The target is the addiction module toxin RelE from the Microgenomates group, or possibly one domain of it: MVSQIRFTADSRKSFEKLRNKKLQSRITQALQKLSQNPLSGKKLQGRLKDTYSLRVWPYRVLYEFDNKKDIIITDIKHRKDVYR

The starting binder is a nanobody of 119 residues: EVQLVESGGGLVQPGRSLTLSCAASGFTFSDSTSGWYRQAPGKQRELVAAISDGDASYADSVKGRFTISRDNAKNSIYLQMNSLRPEDTALYYCARWGFDSSGLFKSVWGQGTQVTVSS

This is the structural model for those sequences.
């Protein structure tokens, strides 16, 4: 089973603005693997307890699930900014 | 209907060259991130090269030997493979990732073309 992936408007802008094509390709490959194994990211704690983090060094791709098990990409942040 | 068709695979000797082609229908390569992946028997599929907005990136194992290019007029991407090695033997897939009209970020894959590098 392969989960569908959607971006919020903000996360889509973040992805398109990276302007580093190697990074975009690495993120795309990671999302491809995530669609096959949606729980492979790290579940976050605290105020982000419904959010998962997928590592694509030096960034984190933040995502949540909707009621239909779709993956919603909510943010792409540098690893040190995740809880901000 | 969205389709990707790869061609250009074959059996070649080490050190030789091949050019793979991928033609698209039902979407435009210029609007997406696309690339070439390969899968050797018993191994996971790996990214070989990707192209977006005319910028290209490569796996470390193929840098300097492989070149990805895009021809927007023919709606095709290509992989020029030089100095082929036996470890390049794999089924090569063309793939496209991008947003559809409903906002889904989706991949489209071809059926693959076999490249075998053997003496």
């Amino acid at each position: 089973m392969v989960s569908q992936i959607r971006f919020t408007a903000d996360s889509r802008k973040s992805f398109e603005k990276l302007r580093n094509k190697k990074l975009q390709s690495r993120i795309t490959q990671a999302l491809q693997k995530l669609s096959q194994n949606p729980l492979s990211g790290k579940k976050l704690q605290g105020r982000l307890k419904d959010t998962y983090s997928l590592r694509v060094w030096p960034y984190r791709v933040l995502y949540e699930f909707d009621n239909k098990k779709d993956i919603i990409i909510t943010d792409i942040k540098h690893r040190k900014d995740v809880y901000r | 209907e969205v389709q990707l068709v790869e061609s250009g695979g074959g059996l070649v000797q080490p050190g030789r060259s091949l050019t793979l082609s991928c033609a698209a229908s039902g979407f435009t390569f210029s609007d997406s991130t696309s690339g070439w992946y390969r899968q050797a028997p018993g191994k996971q599929r790996e990214l070989v090269a990707a192209i977006s907005d005319g910028d290209a990136s490569y796996a470390d194992s193929v840098k300097g030997r492989f070149t990805i290019s895009r021809d927007n007029a023919k709606n095709s991407i290509y992989l020029q493979m030089n100095s082929l090695r036996p470890e390049d033997t794999a089924l090569y897939y063309c793939a496209r990732w991008g947003f559809d009209s409903s906002g889904l970020f989706k991949s489209v894959w071809g059926q693959g073309t076999q490249v075998t590098v053997s003496s």

The site on RelE combines a strand containing I5, R6 and F7 with a helical surface that includes R12, F15 and the stretch from K21 to Q36. Substitutions are always in the binder, and each step builds on the incumbent, the best design so far. All structures and effects on binding come from computation, with no experiment behind them.

## Step 1: S57D

The predicted effect of S57D, in CDR2, on binding is favorable. The starting design cannot be placed reliably on RelE, but this variant can, with D57 resting against the target's K21 and hydrogen bonding to its backbone. A carboxylate plausibly suits this lysine-bearing patch. The variant becomes the incumbent.

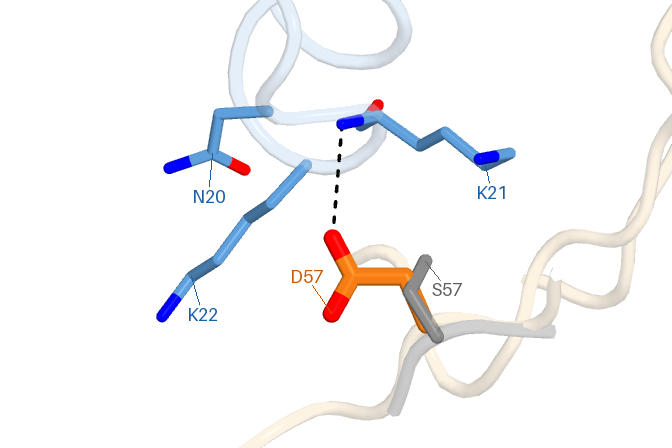
S57D near target N20, K21 and K22, with the old binder laid onto the new pose (old side chain gray, new orange, target residues blue). The close-ups each come from a single predicted structure, whose polar contacts are dashed; the text goes by what most predictions agree on, which may be fewer bonds.

## Step 2: W97E and L104Y

The way I see it, W97E with L104Y, both in CDR3, is a predicted loss for binding. In the incumbent, W97 lies against target F15, S25 and T28, and L104 against Q4 and R6. The variant has no dependable placement and is dropped. Replacing an indole with a charge may be costly, but the two substitutions are not separated here.

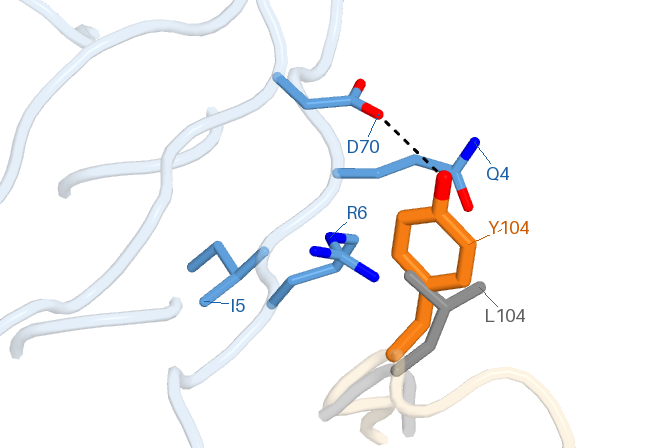
L104Y beside target Q4, I5, R6 and D70.

## Step 3: F105I

The F105I variant, set against the incumbent, is predicted to be a far weaker binder. In CDR3, F105 forms a backbone hydrogen bond with target I5 and nestles among I5, F7, F15, T28 and L31. With isoleucine, no convincing complex emerges. The smaller, branched side chain probably cannot fill this hydrophobic pocket as the ring does.

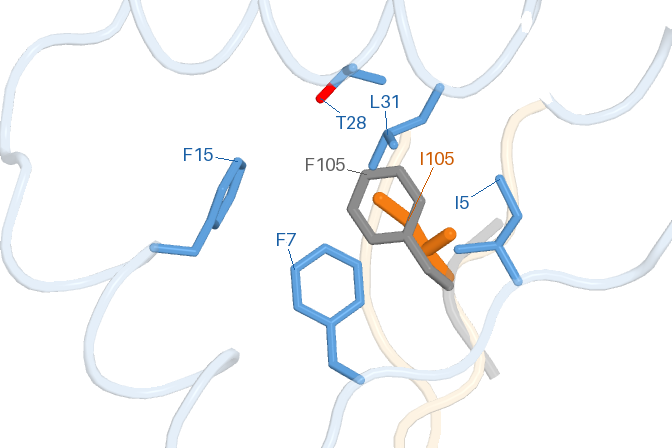
F105I among target I5, F7, F15, T28 and L31.

## Step 4: D57E and W97L

Together, D57E and W97L have an unfavorable computed effect on binding. One lengthens the acid that meets target K21, while the other shrinks the side chain covering F15, S25 and T28. Either could explain why the binder's position becomes uncertain, and neither is kept.

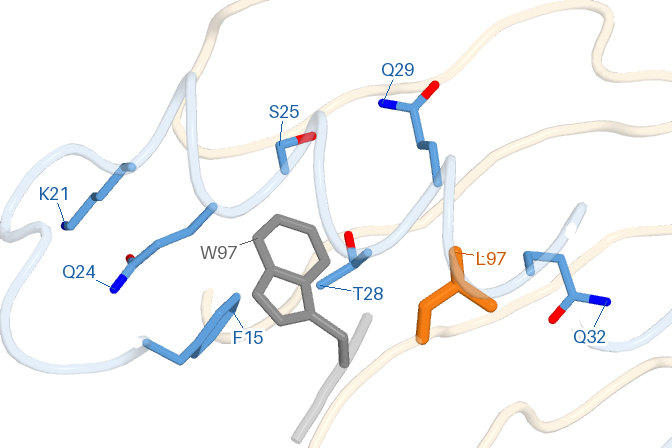
W97L with nearby target residues, including F15, S25 and T28.

## Step 5: S102D

I read S102D, in CDR3, as a loss for predicted binding. S102 only grazes target R6, and an acid near an arginine might seem attractive, yet the variant finds no reliable pose. That faint contact does not explain the result. Serine stays.

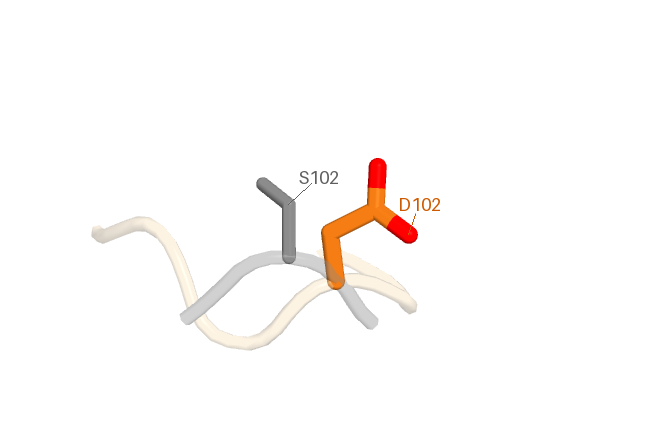
S102D, with no target residue close enough to be drawn.

## Step 6: L104W

Compared with the incumbent, the L104W variant is modelled as a roughly equivalent binder. Tryptophan keeps leucine's contacts with target Q4 and R6 and adds I5 and D70, while the binder's K106 gains a hydrogen bond to Q4. Extra contacts need not mean a better design, and L104 is retained.

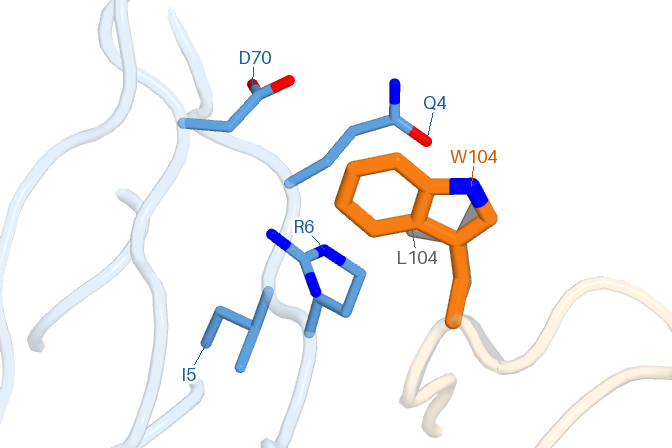
L104W beside target Q4, I5, R6 and D70.

## Step 7: W97R and G103E

The predicted effect of W97R with G103E is strongly unfavorable. Both put charges into CDR3, one where tryptophan covers target F15, S25 and T28, the other where glycine skims R6, F7 and R12. The variant cannot be placed with confidence, so we cannot see which charge fits poorly. Both are discarded.

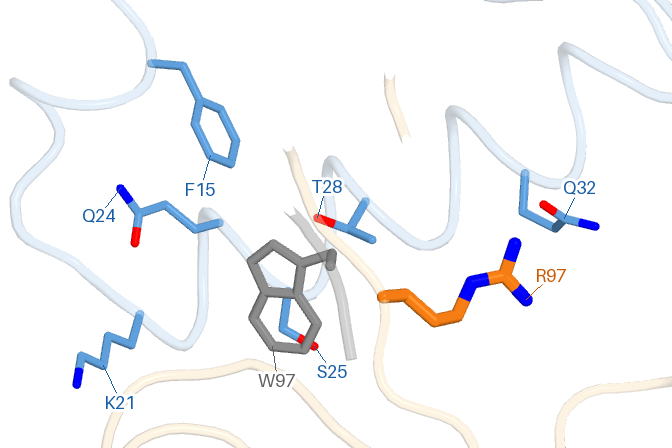
W97R with nearby target residues, including F15, S25 and T28.

## Step 8: T33I and S107G

As I see it, T33I in CDR1 with S107G in CDR3 is a large gain for predicted binding. T33 hardly reaches target K21, whereas I33 sits against K21, Q24, S25 and T28. S107 brushes target T28 and Q32, while G107 makes no lasting contact.

The pose also shifts. The backbone of binder D31 gains a hydrogen bond to K21. Framework Y37 leaves target S25 to hydrogen bond with Q29 and lean on Q32, and framework L47 loses target K22. Isoleucine may offer the helix a better nonpolar surface, and glycine may let the loop settle, but neither is tested alone. Both enter the incumbent.

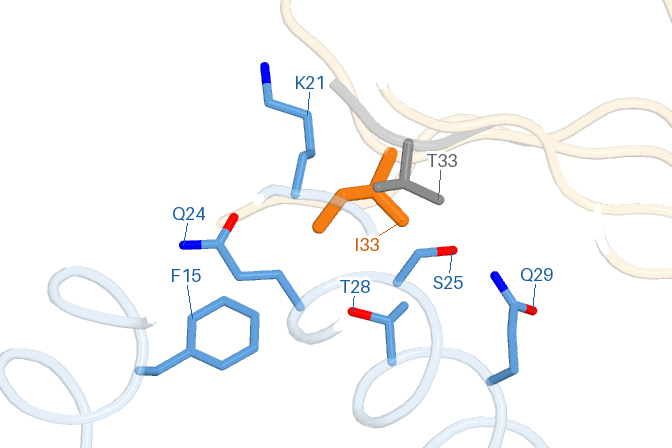
T33I near target K21, Q24, S25 and T28, with the old binder laid onto the new pose.

## Step 9: W97L

Against the new incumbent, the W97L variant is expected to bind far more weakly. W97 now rests on target T28 and Q32, and leucine leaves the complex without a trustworthy pose. This time the substitution stands alone, suggesting that hydrophobicity is not enough and the broad indole matters. W97 stays.

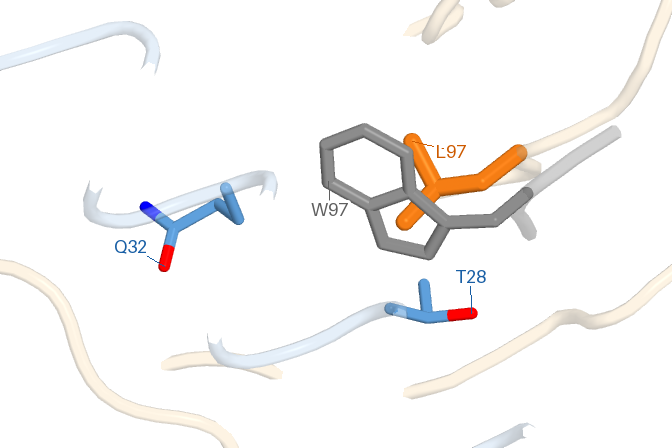
W97L beside target T28 and Q32.

## Step 10: F105E

F105E has a strongly unfavorable computed effect on binding. F105 still pairs with the backbone of target I5 and fills the pocket lined by F7, F15 and L31, while the variant has no credible placement. As with isoleucine, the ring is lost, and burying a charge would likely add to the cost. The incumbent stands.

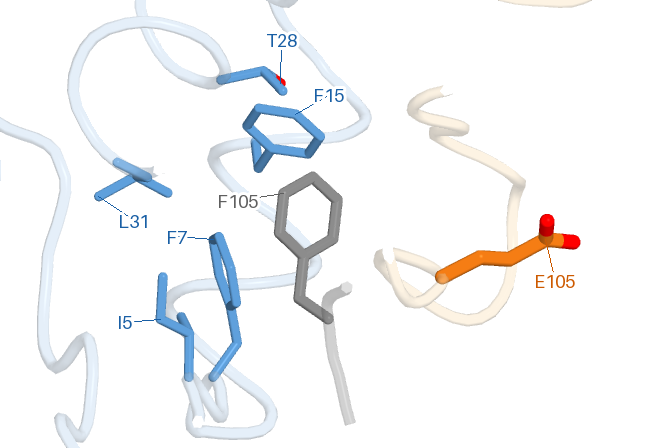
F105E among target I5, F7, F15, T28 and L31, with the variant laid onto the earlier design's pose.

## Step 11: G103Y

To my eye, G103Y is a large loss for modelled binding. Where glycine lightly touches target R6 and R12, tyrosine presses on R12 and makes a backbone hydrogen bond with F7. Binder D57 also gains contact with K22. However, binder D31 loses its bond to K21, and I33 comes away from K21 and T28. The local gain seems to cost the fit along the helix, so glycine remains.

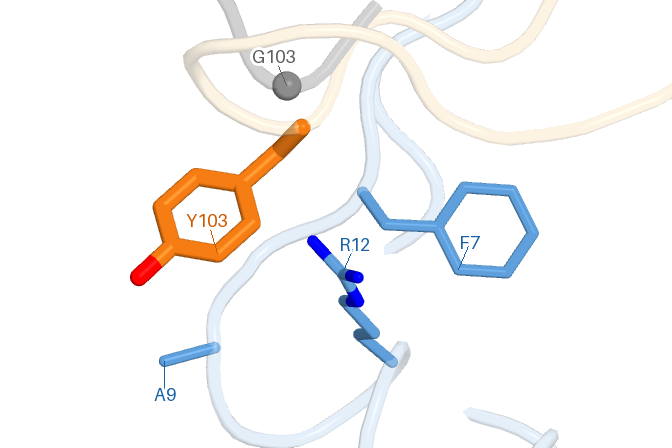
G103Y near target F7, A9 and R12.

## Step 12: S52L and W97F

The variant carrying S52L and W97F is predicted to bind far more weakly than the incumbent. In CDR2, L52 adds target Q24 to serine's contact with K21, while F97 keeps T28 but loses Q32. Binder D31 and I33 also lose their holds on K21, and Y37 its packing against Q32. The smaller ring is a reasonable suspect, though unproven, and the pair is rejected.

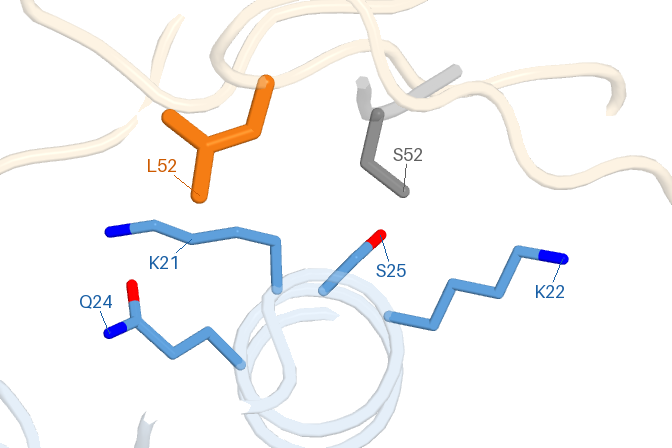
S52L near target K21, K22, Q24 and S25.

## Step 13: L104Y and G107P

The computed effect of L104Y with G107P on binding is favorable. Y104 preserves the packing against target Q4 and R6 and adds a hydrogen bond to D70, which leucine's side chain cannot make. P107, like glycine, has no persistent target contact, but may stiffen CDR3. Either could contribute, despite lost contact between binder I33 and target K21 and a lost hydrogen bond between binder Q44 and target N37. Both are carried forward. L104Y also appears in step 2, so a losing pair does not condemn each member.

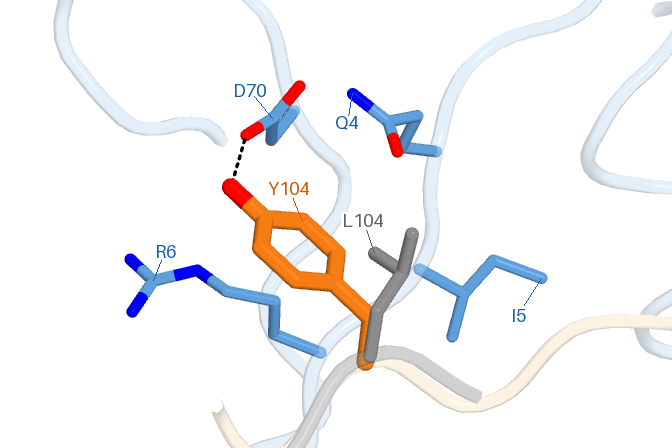
L104Y beside target Q4, I5, R6 and D70.

## Step 14: S52M and D55I

I take S52M with D55I, both in CDR2, as a non-event for predicted binding. M52 keeps target K21 and adds Q24, and I55 lies against K22 as aspartate does. More hydrophobic surface here brings no evident benefit, and the incumbent is unchanged.

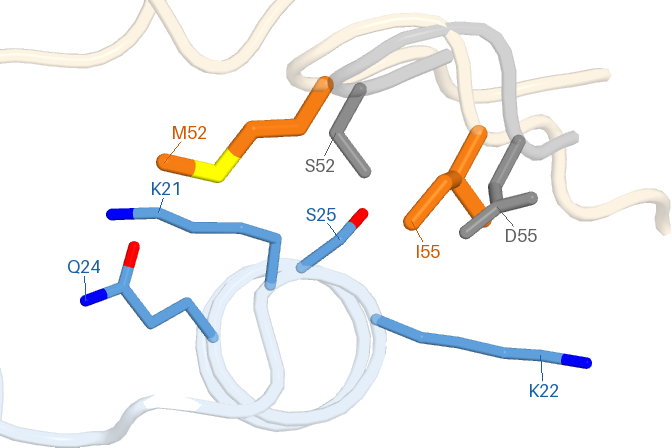
S52M and D55I near target K21, K22, Q24 and S25.

## Step 15: W97T and F99E

Set against the incumbent, the variant with W97T and F99E is a far weaker predicted binder. W97 covers target T28 and Q32, and its CDR3 neighbor F99 lies against F7, R12 and F15. Without these rings, no reliable pose is found. Lost aromatic packing is the likely cause, although the share due to F99E is unknown. Both rings stay.

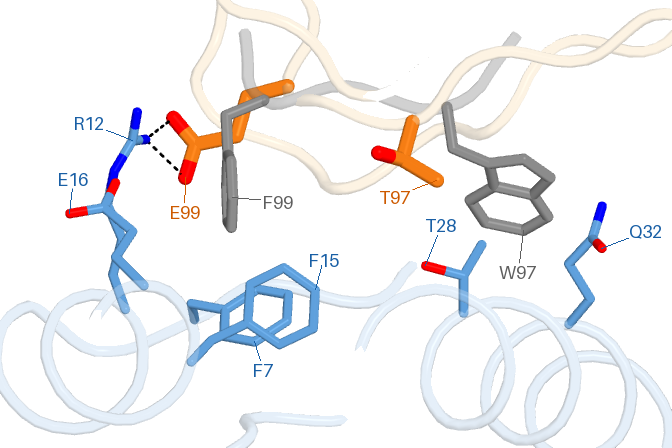
F99E and W97T near target F7, R12, F15, T28 and Q32.

## Step 16: S52H and D55W

The predicted effect of S52H with D55W is essentially null. H52 retains target K21, adds S25 and hydrogen bonds to Q24, while W55 retains K22 and also reaches S25. The contacts do not explain why these additions bring no gain. Neither substitution is adopted.

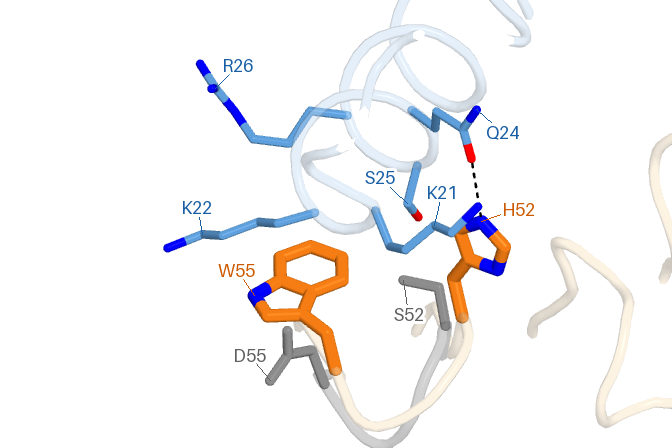
S52H and D55W near target K21, K22, Q24, S25 and R26.

## The resulting design

The best design overall comes from step 13. It carries T33I, S57D, L104Y and S107P, has a confidently modelled interface, and is predicted to bind far better than the start.

Its sequence is: EVQLVESGGGLVQPGRSLTLSCAASGFTFSDSISGWYRQAPGKQRELVAAISDGDADYADSVKGRFTISRDNAKNSIYLQMNSLRPEDTALYYCARWGFDSSGYFKPVWGQGTQVTVSS

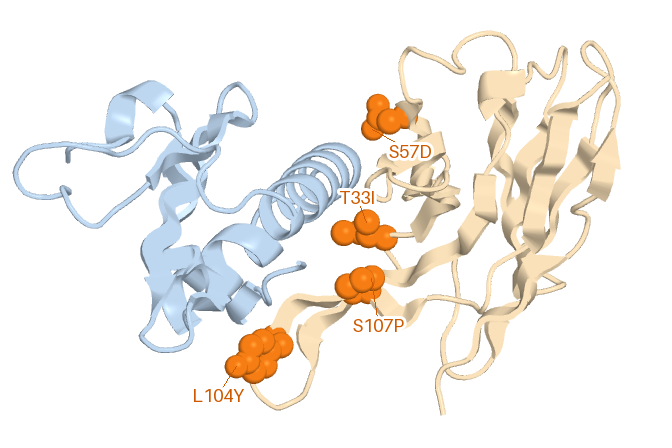
The whole final complex, with the target pale blue, the binder pale orange and side chains that differ from the start as orange spheres.

Against this target, the predictions favor an aromatic CDR3. F105 pairs with the target strand at I5 and fills the pocket of F7, F15, T28 and L31, while W97 covers T28 and Q32. Single substitutions support both residues. With less direct evidence, the predictions also favor F99 against target F7, R12 and F15, and Y104 reaching target D70, accompanied by P107.

Along the helix, they favor a nonpolar I33, tested only in a pair, and an aspartate at binder position 57, which ends up in a salt bridge with target K22. The framework contributes too, with hydrogen bonds from Y37 to target Q29 and from the R45 backbone to target Q32 and Q36. Binder positions 52 and 55 accept some larger side chains without benefit. The changes to avoid, on these predictions, are smaller or charged residues at 97 and 105, aspartate at 102, and bulk in place of G103.